The target was the transcriptional regulator WhiB: MENWRDHAMCRDEDPDLFFPIGNTGPALVQTEQAKAICHRCPVQTRCLEWAMDTGQAIGVWGGTSEAERRSLQRRRARAGRTPG

The starting antibody Fv, numbered sequentially along each chain, was: VH: EVQLLESGGGLVQPGGSLRLSCAASGFTISEGRMSWVRQAPGKGLEWVSSIRTYIGETYYADSVKGRFTISRDNSKNTLYLQMNSLRAEDTAVYYCARPGQYTSYGPKYGYVWGQGTTVTVSS VL: QAVLTQPASLSASPGASASLTCTLRSGISVGDRSIYWYQQKPGSPPQYLLRYSSDSDKQQGSGVPSRFSGSKDASANAGILLISGLQSEDEADYYCMIYRRGRQVFGGGTKLTVL

This is the structural model for those sequences.
Amino acid sequence: MENWRDHAMCRDEDPDLFFPIGNTGPALVQTEQAKAICHRCPVQTRCLEWAMDTGQAIGVWGGTSEAERRSLQRRRARAGRTPG
Amino acid sequence: EVQLLESGGGLVQPGGSLRLSCAASGFTISEGRMSWVRQAPGKGLEWVSSIRTYIGETYYADSVKGRFTISRDNSKNTLYLQMNSLRAEDTAVYYCARPGQYTSYGPKYGYVWGQGTTVTVSS
Amino acid sequence: QAVLTQPASLSASPGASASLTCTLRSGISVGDRSIYWYQQKPGSPPQYLLRYSSDSDKQQGSGVPSRFSGSKDASANAGILLISGLQSEDEADYYCMIYRRGRQVFGGGTKLTVL
Repeated sequence: MENWRDHAMCRDEDPDLFFPIGNTGPALVQTEQAKAICHRCPVQTRCLEWAMDTGQAIGVWGGTSEAERRSLQRRRARAGRTPG
Repeated sequence: EVQLLESGGGLVQPGGSLRLSCAASGFTISEGRMSWVRQAPGKGLEWVSSIRTYIGETYYADSVKGRFTISRDNSKNTLYLQMNSLRAEDTAVYYCARPGQYTSYGPKYGYVWGQGTTVTVSS
Repeated sequence: QAVLTQPASLSASPGASASLTCTLRSGISVGDRSIYWYQQKPGSPPQYLLRYSSDSDKQQGSGVPSRFSGSKDASANAGILLISGLQSEDEADYYCMIYRRGRQVFGGGTKLTVL
């Protein structure tokens, strides 16, 4: 049975691209490069849901940065439920 | 300053087991993907296995899947390759490697390689 | 079918250029895919040379001379490593590599002889 990750476009890329270190200009450029790949990925939505559900604090997941996911988690908390 | 040192190679009979170790210094192994790549005598490079940073997701070449297990011990900053059900075709120098580490000064691509440890599977 | 095919050997004179090819299997496009290149001298582990995806998306390895460069031949579905101004120290085995389906795939390698 196929895992949804088997369809992820990031698998044809260097995996470290999706884990920028720091907040400098090069790290911001790297983040945007990773997001561009995620935005073309057929499983982008499932990847983001998984990252949110499992609490992935670091890295680019489903086209989102760490800060963007923190904002999304705060929205979920205000709604009173965490999707399963 | 970044160094990888493999150990645990040796002579083993077919069907036997070995555990390879790769001690890292100058960086923390959980910060990047770690890989094992092997090279049979007189042959080219063959990727064997990788372990992804953070979530620990593992990947294996078809030739070793089900027989080899990659793992790491972050407290010892050490990568392992448990090799079971060894076959003659597993004879090779085994290198551990990490992809280039992105830094605040810019991304790096490619691998930092250890010196290798030799595994010989022979009756 | 091998995923990456490299000629087994290539010879060139000092000062000349060598063009090493890495051909992807039919069904796997060279496209905007990153092609990684490694050099290996006898008795030593491989060393990273460079990555090439496009002229605007490439990376030279630390300390790798500018006479090493990457390109692609889209009509041949191949990555290319160009070594200009060949020196005797360039005699080595050269491997290409790609990421595919969560795996690292190496070519069979080309032995470059500088005569």

All structures and outcomes below are a structural model's predictions, plausible but untested by experiment.

The first variant was heavy Q101L + light R101K. Heavy Gln101 had no stable target contact, while light Arg101 lay against target Arg11 and made backbone hydrogen bonds to it and to target Asp12. The modelled interface deteriorated. No reliable binding pose emerged, so the contacts could not show which mutation was responsible.

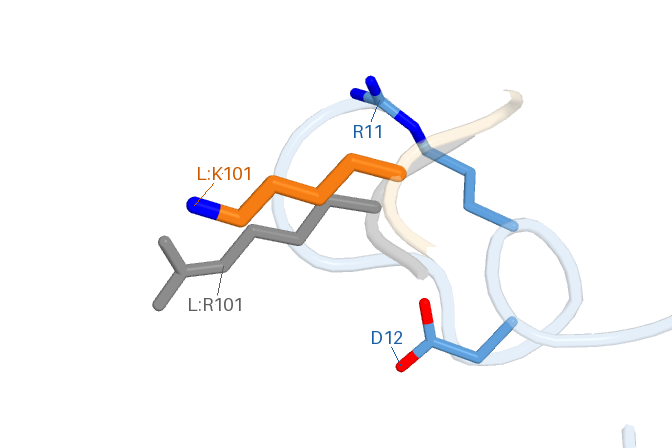
Light R101K is shown beside target Arg11 and Asp12, with the old side chain gray, the new one orange and target residues blue. Dashes in these pictures mark polar contacts in a single prediction; some don't hold up in repeat predictions, and the text doesn't count them.

Heavy Y54V + Y102T replaced two rings, heavy Tyr54 resting on target Phe19 and Ile58, and heavy Tyr102 on target Asp16, Leu17 and Gln30. The pair was expected to reduce affinity. The antibody could not be placed with confidence, perhaps because shortening both side chains removed too much packing surface.

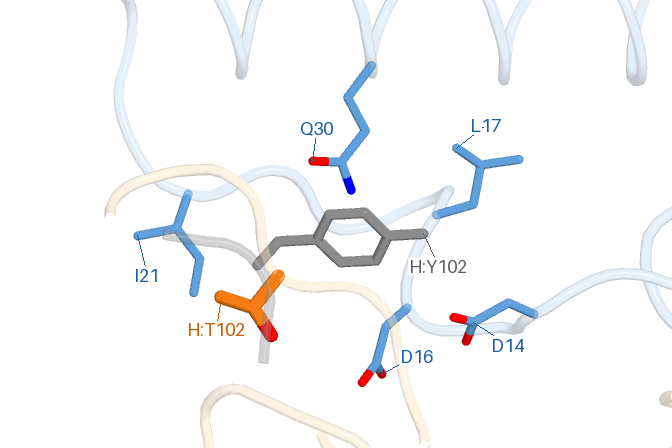
Heavy Y102T is shown with target Asp14, Asp16, Leu17, Ile21 and Gln30.

Heavy G100M added a long side chain where glycine had grazed target Asp16. The modelled interface deteriorated, leaving no dependable pose. The loop may have lacked room for methionine, or needed glycine's backbone freedom.

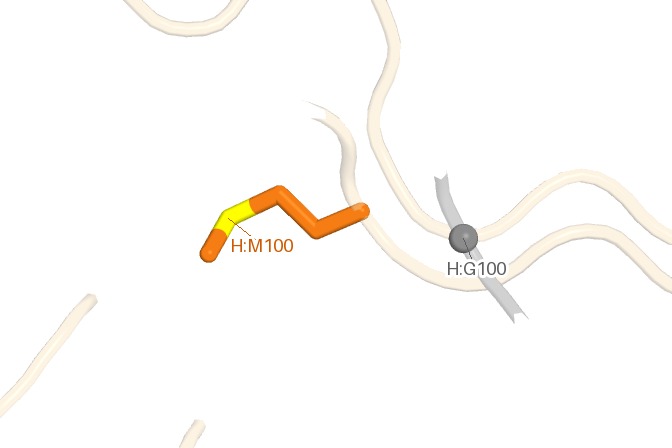
Heavy G100M is shown with no target residue near enough to draw.

In heavy Y109K + light R100G, the tyrosine had no lasting target contact and the arginine only brushed target Arg11 and Asp12. Predicted affinity fell, and the pose became uncertain. Such marginal contacts did not explain the loss.

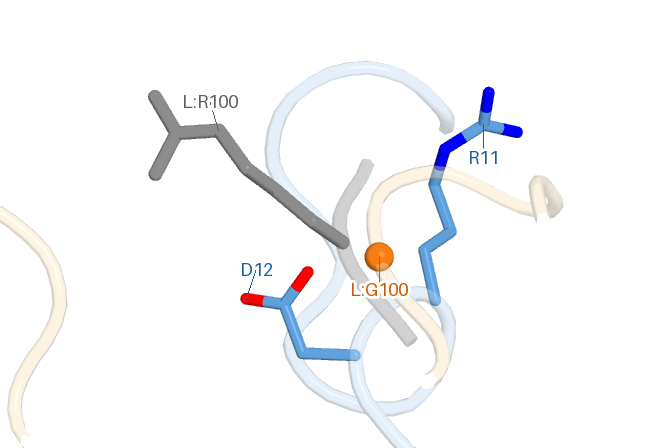
Light R100G appears beside target Arg11 and Asp12.

Heavy Y54L exchanged the ring lying on target Phe19 and Ile58 for leucine. The modelled interface held about level, and the starting design was retained. Leucine kept only the Ile58 contact, suggesting that a sizeable aliphatic group could do much of the ring's work.

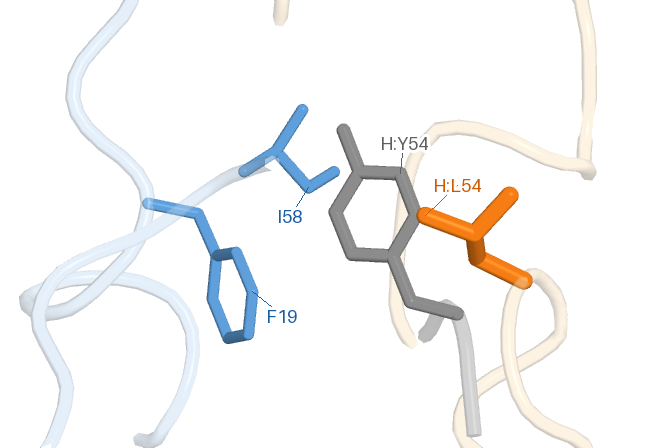
Heavy Y54L is shown with target Phe19 and Ile58.

Light Y99V shortened a tyrosine that spanned target Asp12, Glu13, Asp14 and Pro15. This was expected to reduce affinity. No convincing pose remained, probably because valine was too small to cover that stretch.

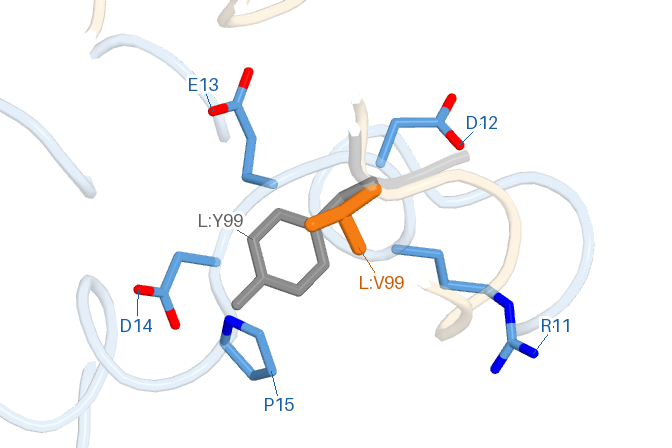
Light Y99V appears alongside target Arg11 through Pro15.

Heavy S104T + light R33Y altered a serine that skimmed target Ile21 and Pro26 and an arginine that formed a salt bridge with target Asp12. The modelled interface deteriorated and had no well-defined pose. Tyrosine may have fitted poorly beside Asp12, but its effect could not be separated from the threonine's.

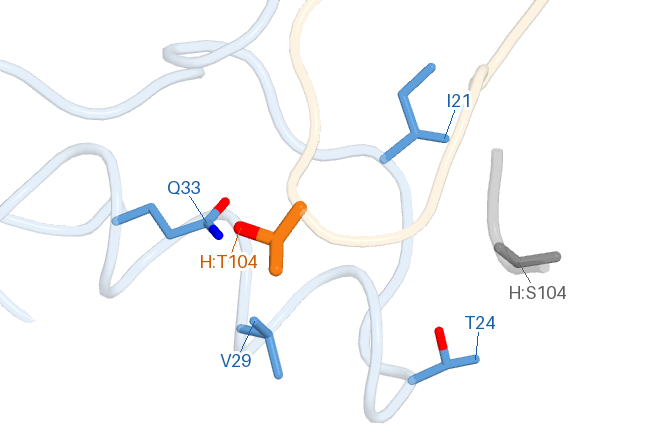
Heavy S104T, overlaid on the earlier design's pose, is shown with target Ile21, Thr24, Val29 and Gln33.

Light D32Q neutralized an aspartate at the edge of contact with target Arg40. Reduced affinity was predicted, with no trustworthy placement of the antibody. Opposite charges attract even without close packing, so the acid may have mattered more than its faint contact suggested.

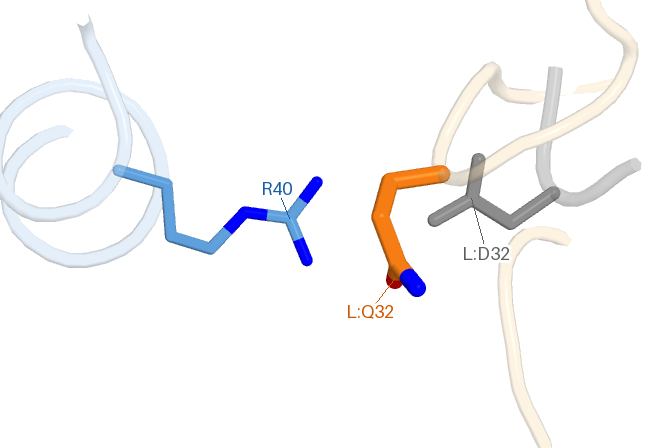
Light D32Q is shown near target Arg40.

Light G102Y put a ring on a glycine whose backbone was hydrogen-bonded to that of target Arg11. The modelled interface improved greatly, and this variant replaced the start as the best design so far. Tyrosine preserved that bond, packed against target Arg5 and Arg11, and hydrogen-bonded to the Arg5 backbone. Elsewhere, light Arg101 came near the like-charged target Arg11, and heavy Tyr102 lost contact with target Leu17. The gain likely came from covering unused surface, since arginine side chains offer good packing for an aromatic ring.

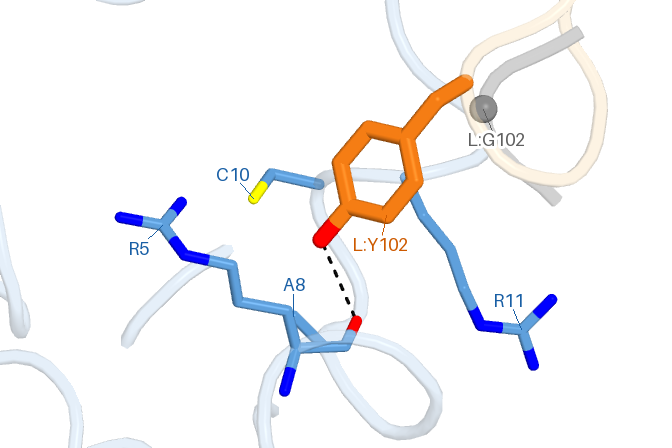
Light G102Y is shown among target Arg5, Ala8, Cys10 and Arg11.

On that background, heavy G100F replaced a glycine that now lightly touched target Asp14. The modelled interface deteriorated. Phenylalanine only grazed target Asp16, while heavy Glu31 came away from target Ile21 and heavy Thr53 from target Phe19. As with methionine, added bulk seemed to disturb the surrounding fit.

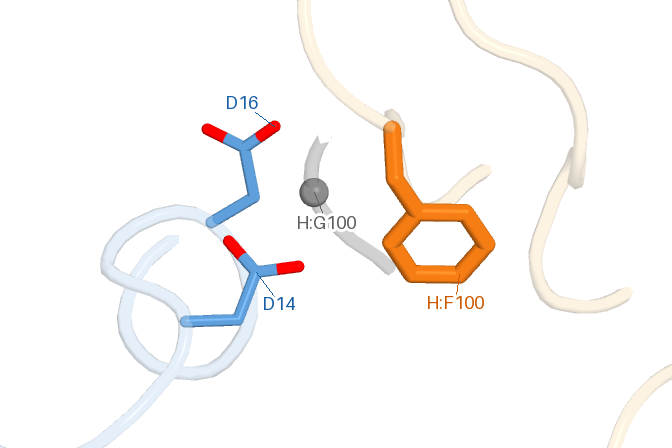
Heavy G100F appears with target Asp14 and Asp16.

Heavy R33T + light S53K changed an arginine that rested on target Pro15 and made a backbone hydrogen bond to target Asp16, along with a serine that had no steady partner. The combination was expected to enhance affinity, and both mutations were carried forward. Threonine kept the arginine's contacts and added a hydrogen bond to Asp16, while lysine formed a salt bridge with target Glu13. The pose shifted, bringing heavy Tyr102 against target Asp14, Leu17 and Gln30. Both new residues plausibly suited this acidic stretch, though neither was tested alone.

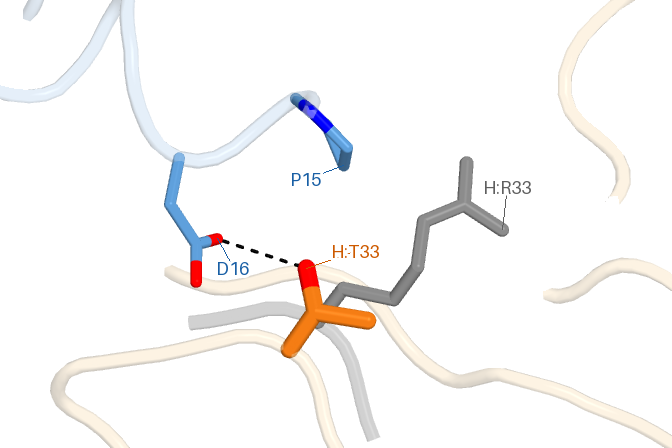
Heavy R33T is shown beside target Pro15 and Asp16.

Heavy T53P placed proline where threonine had leaned on target Phe19. The modelled interface improved, making this the best design so far. Proline touched the same residue, and the only new feature elsewhere was light Lys53 approaching the like-charged target Arg40. The contacts did not account for the gain, though proline may have stiffened the loop in a suitable shape.

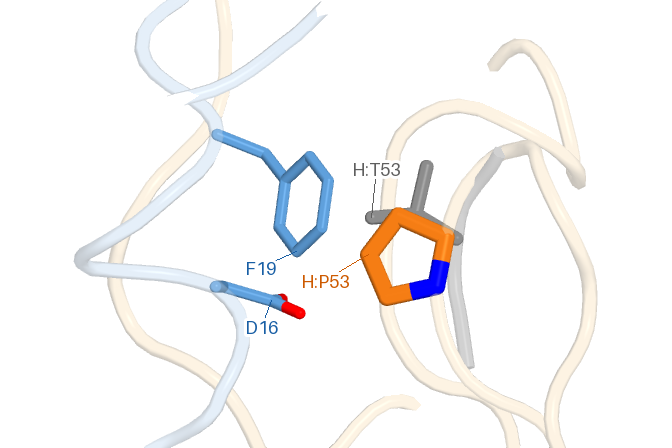
Heavy T53P is shown with target Asp16 and Phe19.

Heavy E31S + Y102H replaced a glutamate lying against target Ile21 and the tyrosine covering target Asp14, Asp16, Leu17 and Gln30. Predicted affinity was essentially unchanged, and the pair was not kept. Serine scarcely reached Ile21 and histidine made no consistent contact. However, heavy Gln101 met target Asp14, and heavy Ser104 gained packing on target Ala27 and a backbone hydrogen bond to target Gln30, which may have compensated.

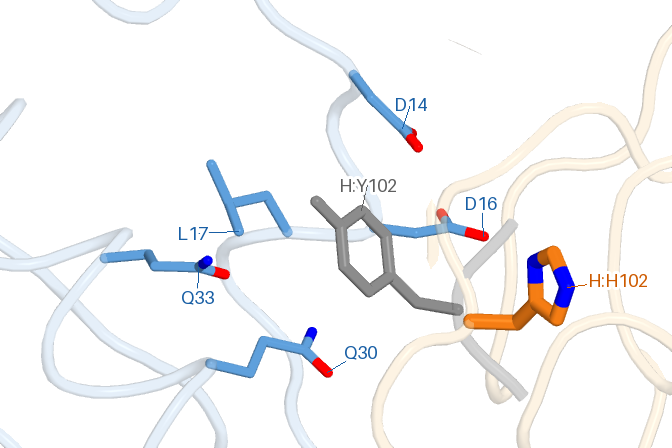
Heavy Y102H appears with target Asp14, Asp16, Leu17, Gln30 and Gln33.

Heavy Y102L + light Y36R changed that same broadly packed heavy tyrosine and a light one that just reached target Asp14. The modelled interface was neither better nor worse, so neither mutation was retained. Leucine touched only target Leu17, arginine packed against Asp14 and formed a salt bridge with it, and heavy Tyr105 met target Ile21. Meanwhile, light Lys53 lost its bridge to target Glu13 and its proximity to target Arg40, and light Tyr99 left target Asp12. Gains and losses apparently cancelled.

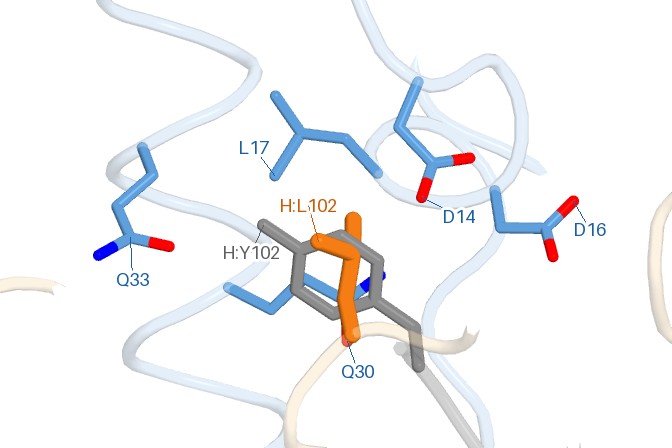
Heavy Y102L is shown among target Asp14, Asp16, Leu17, Gln30 and Gln33.

Heavy I55H swapped an isoleucine resting on target Trp61 for histidine. Little change in affinity was expected, and isoleucine stayed. Histidine contacted both target Phe19 and Trp61, heavy Glu57 reached target Arg5, and light Lys53 moved away from target Arg40. The ring seemed an adequate substitute on this aromatic patch, although its extra contacts brought no advantage.

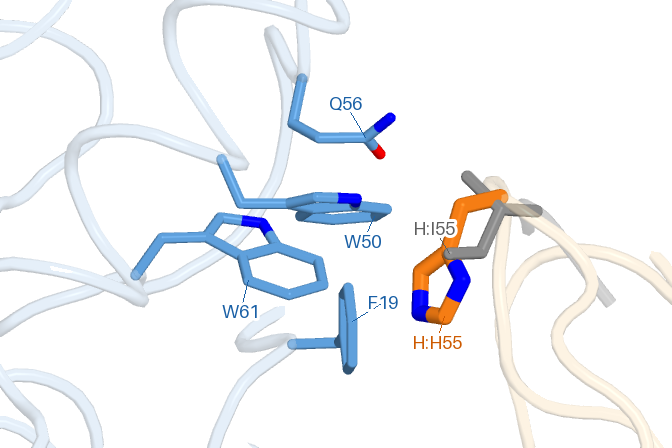
Heavy I55H is shown with target Phe19, Trp50, Gln56 and Trp61.

Light R101L replaced an arginine that made backbone hydrogen bonds to target Arg11 and Asp12 while holding its positive charge near Arg11. The modelled interface stayed comparable, and the mutation was set aside. Leucine kept both bonds and packed against Arg11, while light Asp32 gained a salt bridge to target Arg40. This position probably contributed mainly through its backbone.

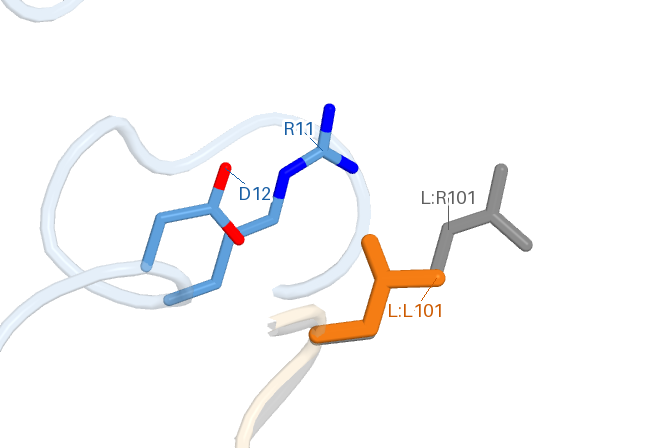
Light R101L appears beside target Arg11 and Asp12.

Light R33H altered the arginine salt-bridged to target Asp12. Expected affinity hardly moved, leaving the best design so far in place. Histidine packed against Asp12 without the bridge, suggesting that the charge pair was dispensable in this background.

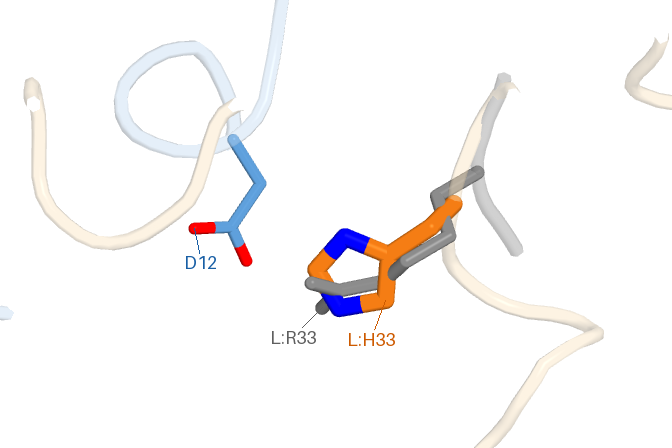
Light R33H is shown next to target Asp12.

Heavy P53W + I55Q changed the proline on target Phe19 and the isoleucine on target Trp61. With both replaced, the modelled interface deteriorated. Tryptophan covered target Phe19 and Ile58, whereas glutamine merely brushed target Gln56. Heavy Tyr54 gained a hydrogen bond to Gln56 and contact with Trp61, and light Asp32 formed a salt bridge with target Arg40. Losing proline's rigidity, isoleucine's packing or both may have outweighed these additions.

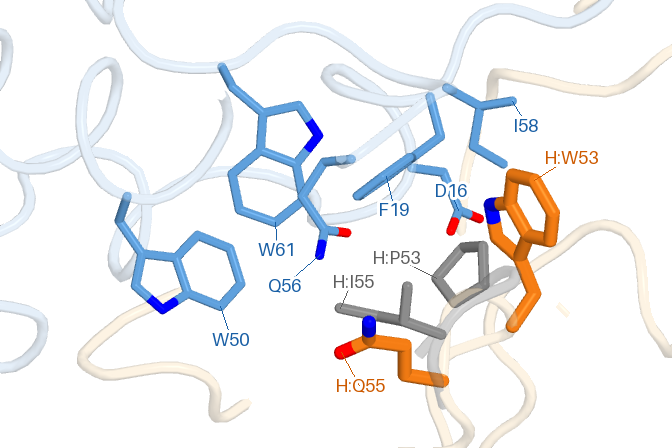
Heavy P53W + I55Q is shown with target Asp16, Phe19, Trp50, Gln56, Ile58 and Trp61.

The best design overall carried heavy R33T + T53P and light S53K + G102Y, and was expected to enhance affinity greatly relative to the start. Its sequence was: VH: EVQLLESGGGLVQPGGSLRLSCAASGFTISEGTMSWVRQAPGKGLEWVSSIRPYIGETYYADSVKGRFTISRDNSKNTLYLQMNSLRAEDTAVYYCARPGQYTSYGPKYGYVWGQGTTVTVSS VL: QAVLTQPASLSASPGASASLTCTLRSGISVGDRSIYWYQQKPGSPPQYLLRYKSDSDKQQGSGVPSRFSGSKDASANAGILLISGLQSEDEADYYCMIYRRYRQVFGGGTKLTVL

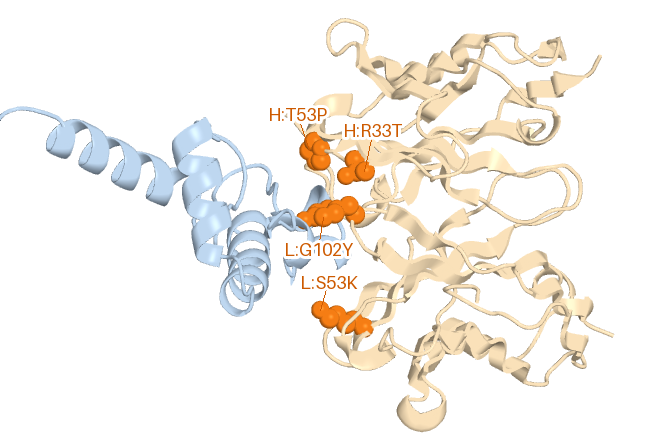
The whole final complex is shown with the target pale blue, the binder pale orange and side chains differing from the start as orange spheres.

The predictions favored, most clearly, tyrosine at light 102, covering target Arg5 and Arg11 while the backbones of light 101 and 102 held their hydrogen bonds. Along the largely acidic stretch from target Asp12 to Asp16, they favored the broad ring of light Tyr99 and, as a pair, a short hydrogen-bonding threonine at heavy 33 and a positive lysine at light 53. The hydrophobic patch of target Phe19, Ile58 and Trp61 suited proline at heavy 53, followed by side chains able to pack: tyrosine or leucine at heavy 54, and isoleucine or histidine at heavy 55. Light 33 tolerated histidine and light 101 leucine, while replacing heavy Tyr102 broke even only in paired variants that gained contacts elsewhere.

The predictions argued against bulk at heavy Gly100, shrinking light Tyr99, neutralizing light Asp32, trimming heavy Tyr54 and Tyr102 together, and combining tryptophan at heavy 53 with glutamine at heavy 55. Extra contacts alone did not reliably improve the modelled interface.